Biochemist: The target is a DinB-like domain-containing protein: MWDGGPMARTDTPPAGDERSVLFQMLEYVQQTALSKVRGLDDEQARRAPVATSPLTTPASLLHHLRWNEHYWVEVVLLGRDDRAPWSDEHPDGELEEGLVLPVDEIVAGYGEQVQLSRALLAELDLDTESAEPLRDFHPNVRWVVQHLVEETARHNGHLDLLREMIDGSTGT

The starting minibinder is: MIPMDSYQVHRLYRRLSNANPQFNRDLDRAIDDYEYGYISGRELKRRIYQLAEENGNDGVYKVEPFLDRLD

Backbone model:
């Protein structure tokens, strides 16, 4: 029987406010991405099992996710300089780096970006608009976090299949 | 091949957009049509070259590797 008092945060998990739901999901997909690359050596992490997608390796996808977060959080939301390793001549430069950098460095770099993203986003309200326009509008923090969840989850689907093809792991 | 991610498309927009508001609106619409699945990447590439020619935007030639990614 409901006793009529306000729901206690600790005893009955509420639906959660929007911020807590968004950030819990973001952390979940980030940790999933890390878990799918951790434990591979360099040779495994550089395999591209899908012949028509030679840049689609576990290392390249995780490195891509690092620079994707950098772009949305630091460049778009905060107006900071774009430090990604792409250029007009190398539009997939971050994926290409994944073929040559040590996988332990890639894992550490993604983890560092996740921590930076968390610290920067913690200082912003969900309704805060980006410093830089995205074409004809300014996305807000809410939109950017949801977009990071979408993109990280989509690539986690790729990582799931890549990891299974490389060493048989299915997330046990 | 995995299609361009949305951040790559937005980087492409930033490289091509200029002071001409009509060109920027037409480019944005073409990108939206692509992201919503109404046109292919090949068609988006074609429209970008057409828009650049109609508006005298020579910047399109600096990003041809980006545009080739669509095809």

Structural biologist: All structures and effects on binding here are computed rather than measured, with each outcome reflecting how a predicted interface is rated.

Biochemist: The first trial is I2L+H10D. Binder Ile2 rests against target Thr56 and His158, while binder His10 touches target Trp72 and Leu134 and hydrogen-bonds to Arg135. What happens?

Structural biologist: Predicted affinity increases greatly, and this becomes the parent, the design to beat. Leu2 keeps only the His158 contact. Asp10 stays against Leu134 and hydrogen-bonds to target Tyr71. A carboxylate may suit a site near positively charged Arg135, though neither substitution can take sole credit.

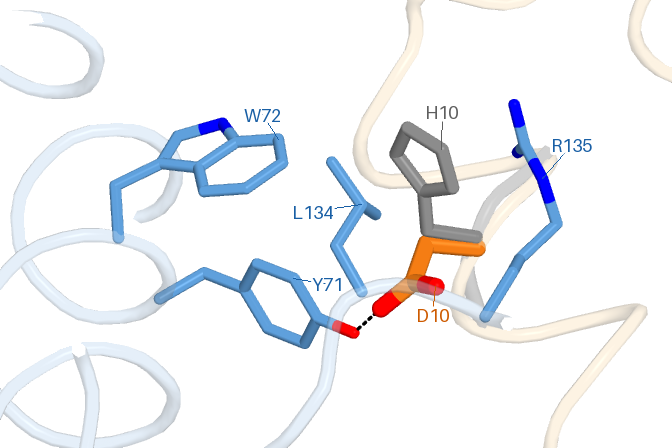
H10D, with the old side chain gray, the new one orange, and target Tyr71, Trp72, Leu134 and Arg135 blue. Each close-up shows one of several predicted models, with close polar atoms joined by dashes; the text follows the consensus of the predictions, so the two can differ.

Biochemist: What about D5N+E35D? Asp5, in the binder's opening loop, hydrogen-bonds to target His64 and His155 near Glu151. Glu35, in its second helix, forms a salt bridge with target Arg135.

Structural biologist: The pair is expected to hurt badly, so the parent stays. No reliable bound arrangement emerges. Asparagine removes a charge the histidines may favor, and the shorter aspartate may struggle to reach Arg135.

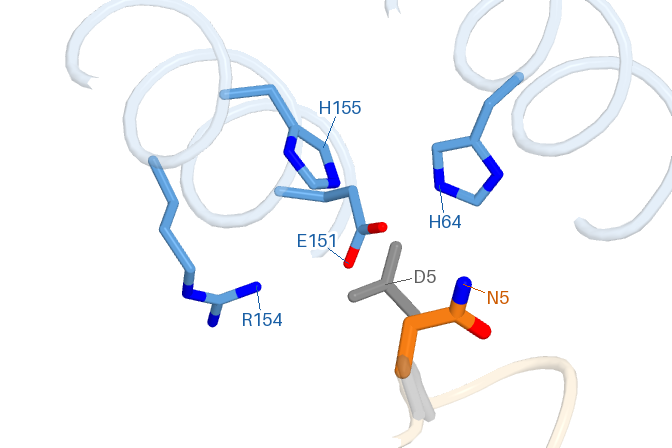
D5N beside target His64, Glu151, Arg154 and His155.

Biochemist: And D10H+Y13R+V63I? Binder Asp10 contacts target Tyr71 and Leu134, binder Tyr13 leans on target Arg135, and binder Val63 meets target Asp88.

Structural biologist: This is predicted to diminish binding and is dropped. His10 touches target Trp72 and Leu134, while Arg13 and Ile63 keep the old partners. Target Tyr71 loses its contacts with binder positions 10, 11 and 14. That may contribute, as may placing an arginine against Arg135.

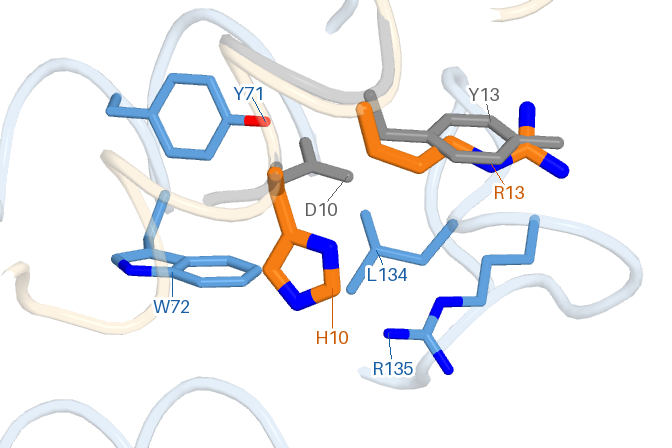
D10H+Y13R with target Tyr71, Trp72, Leu134 and Arg135.

Biochemist: D10V+D28N+F66Q also replaces Asp10, the partner of target Tyr71. Binder Asp28 pairs with target Arg135 near Asp136, and binder Phe66 lies against target Pro91. How does it fare?

Structural biologist: Predicted affinity decreases, and the parent stands. Val10 touches only target Leu134, Asn28 hydrogen-bonds to Arg135 and Asp136, and Gln66 still meets Pro91. Valine cannot hydrogen-bond to Tyr71, which is one plausible cost among these changes.

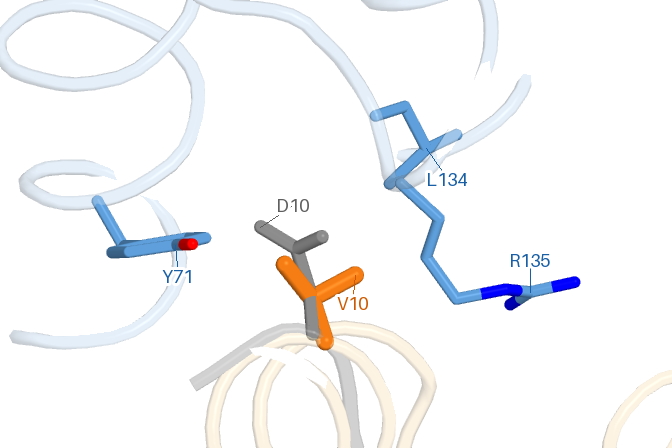
D10V near target Tyr71, Leu134 and Arg135.

Biochemist: Next is D5K+Y7K. Binder Asp5 engages target His64 and His155. Binder Tyr7 hydrogen-bonds to target His64 and Glu94, with its ring against Asn68, Tyr71 and Trp72.

Structural biologist: Together they are predicted to diminish binding sharply, and neither is kept. The binder cannot be placed with confidence. Lysine reverses the charge at position 5 and is probably a poor replacement for a flat ring among aromatic neighbors at position 7.

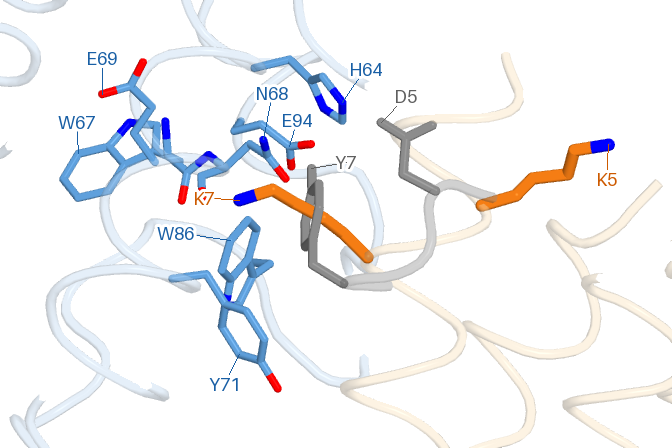
D5K+Y7K overlaid on the parent's pose, with target His64, Trp67, Asn68, Tyr71 and Glu94.

Biochemist: What of R11W+R15H, in the binder's first helix? Arg11 lies along target Tyr71 and Trp86 and hydrogen-bonds to the Pro91 backbone. Arg15 forms a salt bridge with target Asp88.

Structural biologist: Predicted affinity decreases steeply, so both arginines stay. The complex is too uncertain to assign contacts. Rigid tryptophan may not fit where a flexible arginine does, and a shorter, mostly neutral histidine would likely pair poorly with Asp88.

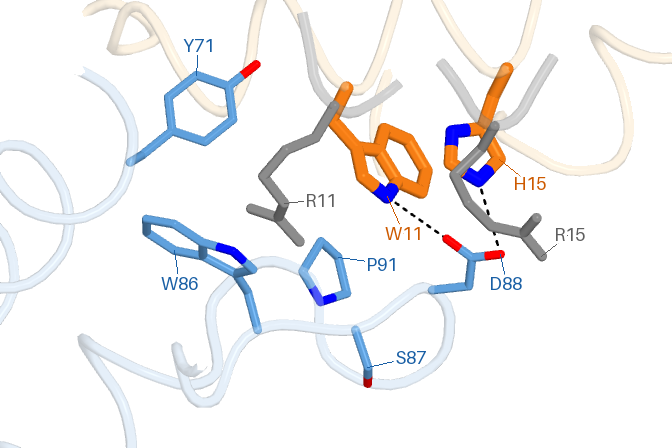
R11W+R15H with target Tyr71, Trp86, Asp88 and Pro91.

Biochemist: How about D10L+R14L+P65E? Binder Asp10 and Arg14 both hydrogen-bond to target Tyr71, and Arg14 also reaches target Glu132 and the Pro133 backbone. Binder Pro65 touches target Glu89.

Structural biologist: The combination is expected to hurt severely and is set aside. Without a dependable pose, I can only infer causes. The leucines cannot supply those polar contacts, and Glu65 could repel Glu89.

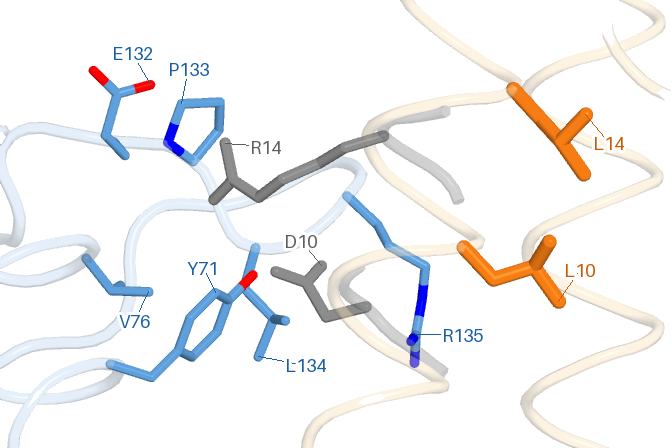
D10L+R14L overlaid on the parent's pose, with target Tyr71, Glu132, Pro133 and Leu134.

Biochemist: S6Y replaces a binder serine that hydrogen-bonds to target His147. What is the effect?

Structural biologist: It is predicted to diminish binding, so serine remains. Tyr6 touches target Trp72, Leu134, Trp143 and His147, but the hydrogen bond disappears and binder Arg11 leaves target Tyr71. The ring may be too bulky to let its neighbors settle, despite its wider contact.

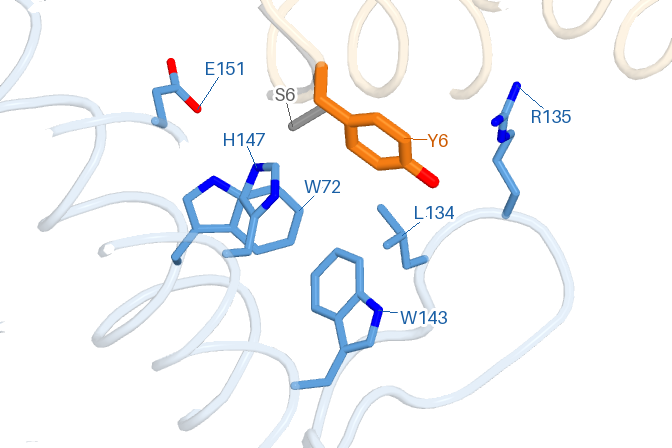
S6Y among target Trp72, Leu134, Trp143 and His147.

Biochemist: And K62V? Lys62, in the binder's fourth helix, only grazes target Asp88.

Structural biologist: Predicted affinity decreases greatly, and the parent is retained. No trustworthy pose results, which so faint a contact doesn't explain. Lysine's charge might matter near this acidic target loop, or branched valine might unsettle the helix.

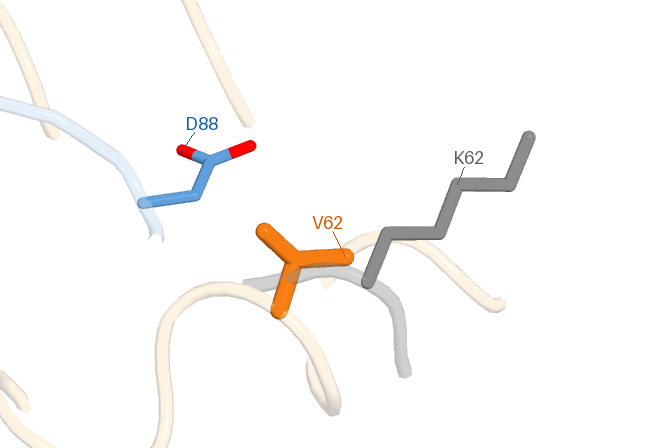
K62V beside target Asp88.

Biochemist: Then comes D28A. Binder Asp28 forms a salt bridge with target Arg135 and sits close to target Asp136.

Structural biologist: This is predicted to boost binding and becomes the parent. Ala28 still touches Arg135, which now forms a salt bridge with binder Asp10, although binder Ser6 loses its bond to target His147. Alanine probably relieves repulsion from Asp136 while Arg135 finds another partner. The earlier Asn28 also removes the charge, but its companion substitutions may mask any benefit.

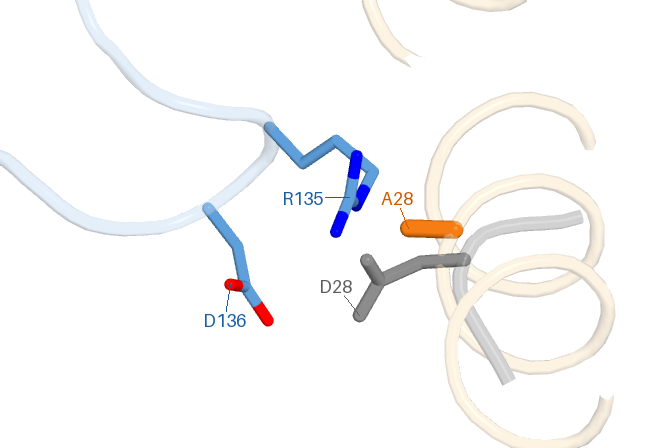
D28A with target Arg135 and Asp136.

Biochemist: What does R69V do? Binder Arg69 lies against target Asp92 in a salt bridge.

Structural biologist: It is expected to hurt greatly, so arginine stays. Val69 touches target Pro91 and Asp92 but offers no charge. Binder Met1, Gln8 and Arg15 also lose contacts with target Leu55, Pro91 and Trp86, respectively, suggesting that the salt bridge helps seat the whole binder.

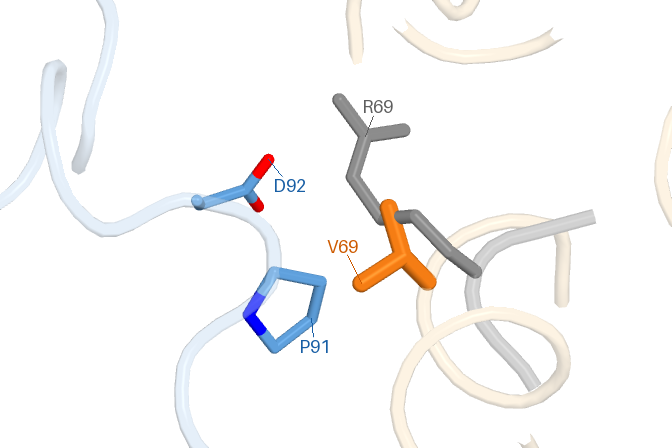
R69V near target Pro91 and Asp92.

Biochemist: And F66V? Binder Phe66 rests on target Trp86 and Pro91.

Structural biologist: Predicted affinity decreases, leaving the parent in place. Val66 meets target Asp88 and Pro91 but misses Trp86. Binder Gln8 loses its hydrogen bond to the Pro91 backbone, and binder Arg11 its salt bridge to target Glu94. Valine seems too small to span this patch.

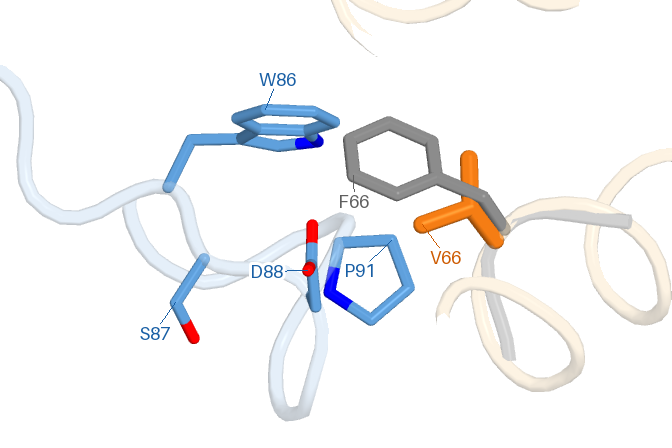
F66V with target Trp86, Ser87, Asp88 and Pro91.

Biochemist: S17A+N55S+G59V alters a binder loop and the third and fourth helices. None of these residues consistently touches the target. What follows?

Structural biologist: The set is expected to help and is carried forward. The new residues make no lasting target contact either, though binder Ser6 regains its hydrogen bond to target His147. Any benefit is presumably indirect, perhaps through the binder's fold, and cannot be assigned to one substitution.

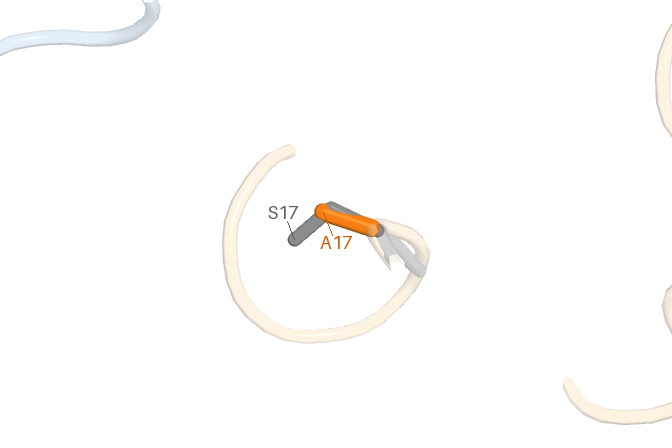
S17A, with no target residue near enough to draw.

Biochemist: How does I31Q fare? Ile31, in the binder's second helix, presses against target Arg135.

Structural biologist: It is predicted to diminish binding strongly and is discarded. Gln31 makes no stable target contact. Binder Ser6, Gln8 and Arg11 gain contacts, but binder Met1 leaves target Leu55, and binder Asp5 loses its packing against target His64 and its salt bridge to Arg154. Isoleucine probably supports the hydrocarbon part of Arg135 better than polar glutamine can.

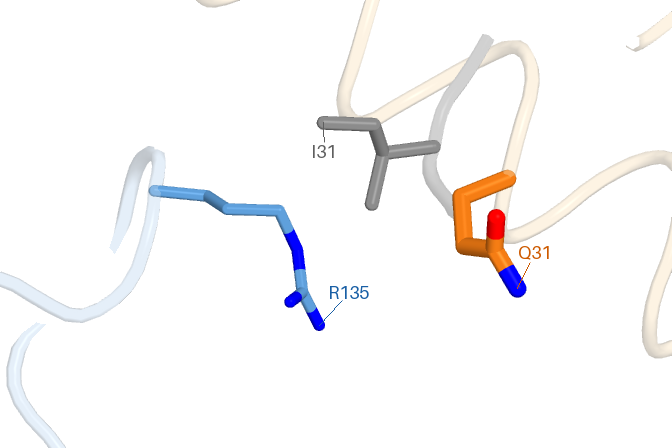
I31Q beside target Arg135.

Biochemist: What about V63I alone? Binder Val63 just brushes target Asp88.

Structural biologist: Predicted affinity decreases, so valine is kept. Ile63 contacts Asp88 more fully, while binder Gln8 loses its hydrogen bond to the target's Pro91 backbone. Extra nonpolar bulk against a carboxylate may be unfavorable, and could also contribute to the result for D10H+Y13R+V63I.

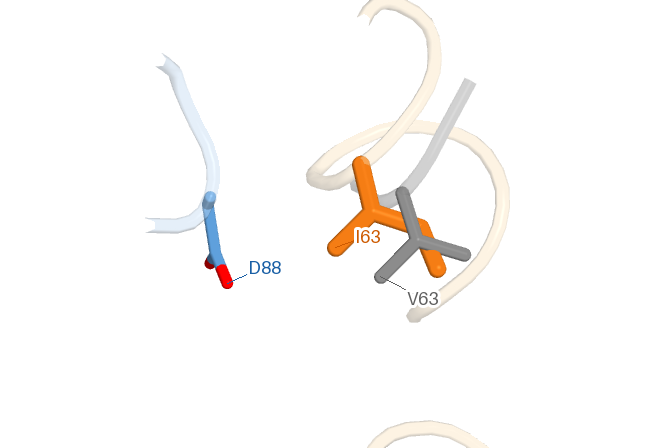
V63I next to target Asp88.

Biochemist: And Y7K+R14H+I31D? Binder Tyr7 nestles among target His64, Trp67, Asn68, Tyr71 and Trp72 and bonds to Glu94. Binder Arg14 engages target Tyr71 and Glu132, and binder Ile31 touches target Arg135.

Structural biologist: These are expected to hurt severely, and the parent stays. The binder's placement is unresolved. Losing the aromatic ring, the long positive side chain or the nonpolar support for Arg135 could each contribute.

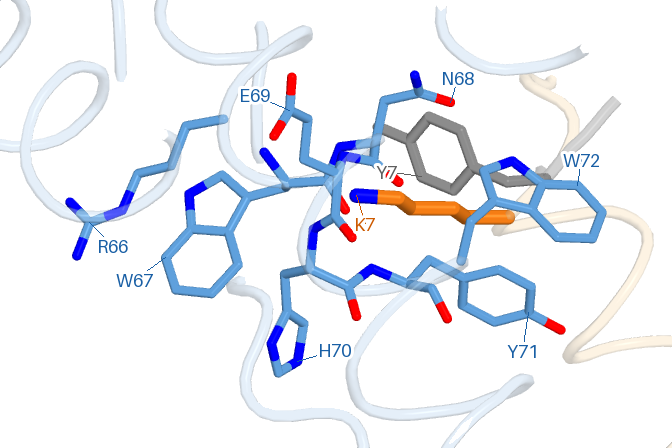
Y7K overlaid on the parent's pose, with target Trp67, Asn68, Tyr71 and Trp72.

Biochemist: Which design ranks highest overall?

Structural biologist: The one carrying I2L+H10D+S17A+D28A+N55S+G59V. Its interface is modelled with confidence, and predicted affinity increases greatly over the start. Its sequence is: MLPMDSYQVDRLYRRLANANPQFNRDLARAIDDYEYGYISGRELKRRIYQLAEESGNDVVYKVEPFLDRLD

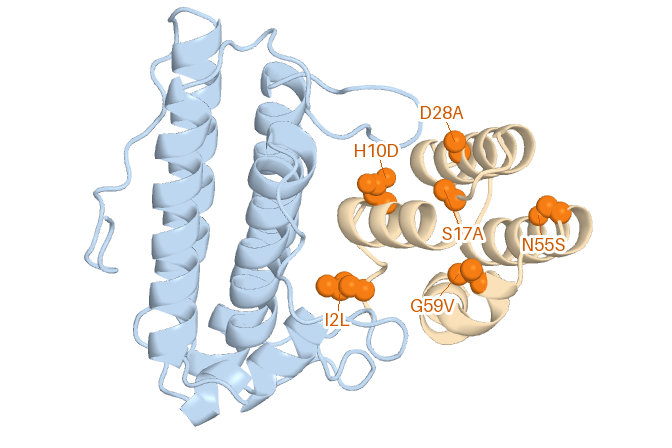
The final complex, with the target pale blue, the binder pale orange and side chains that differ from the start as orange spheres.

Biochemist: So what does this target want from a binder?

Structural biologist: Along the binder's opening loop and first helix, the predictions favor Asp5 against target His64, Arg154 and His155, a small polar residue at position 6, and Tyr7 in the target's aromatic pocket. They also favor binder Asp10 between target Tyr71 and Arg135, and arginines at 11, 14 and 15 facing target carboxylates. Except at position 6, that evidence comes from combined substitutions.

Single substitutions point to nonpolar Ala28 and Ile31 against target Arg135, which binder Asp32 and Glu35 also engage through salt bridges. In the fourth helix, they favor aromatic Phe66 on target Trp86 and Pro91, positive Arg69 at target Asp92, and, for less clear reasons, Lys62. The predictions argue against extra bulk at binder positions 6 and 63, negative charge at 28, a polar residue at 31, and stripping away the positive charges that face the target's acidic loop.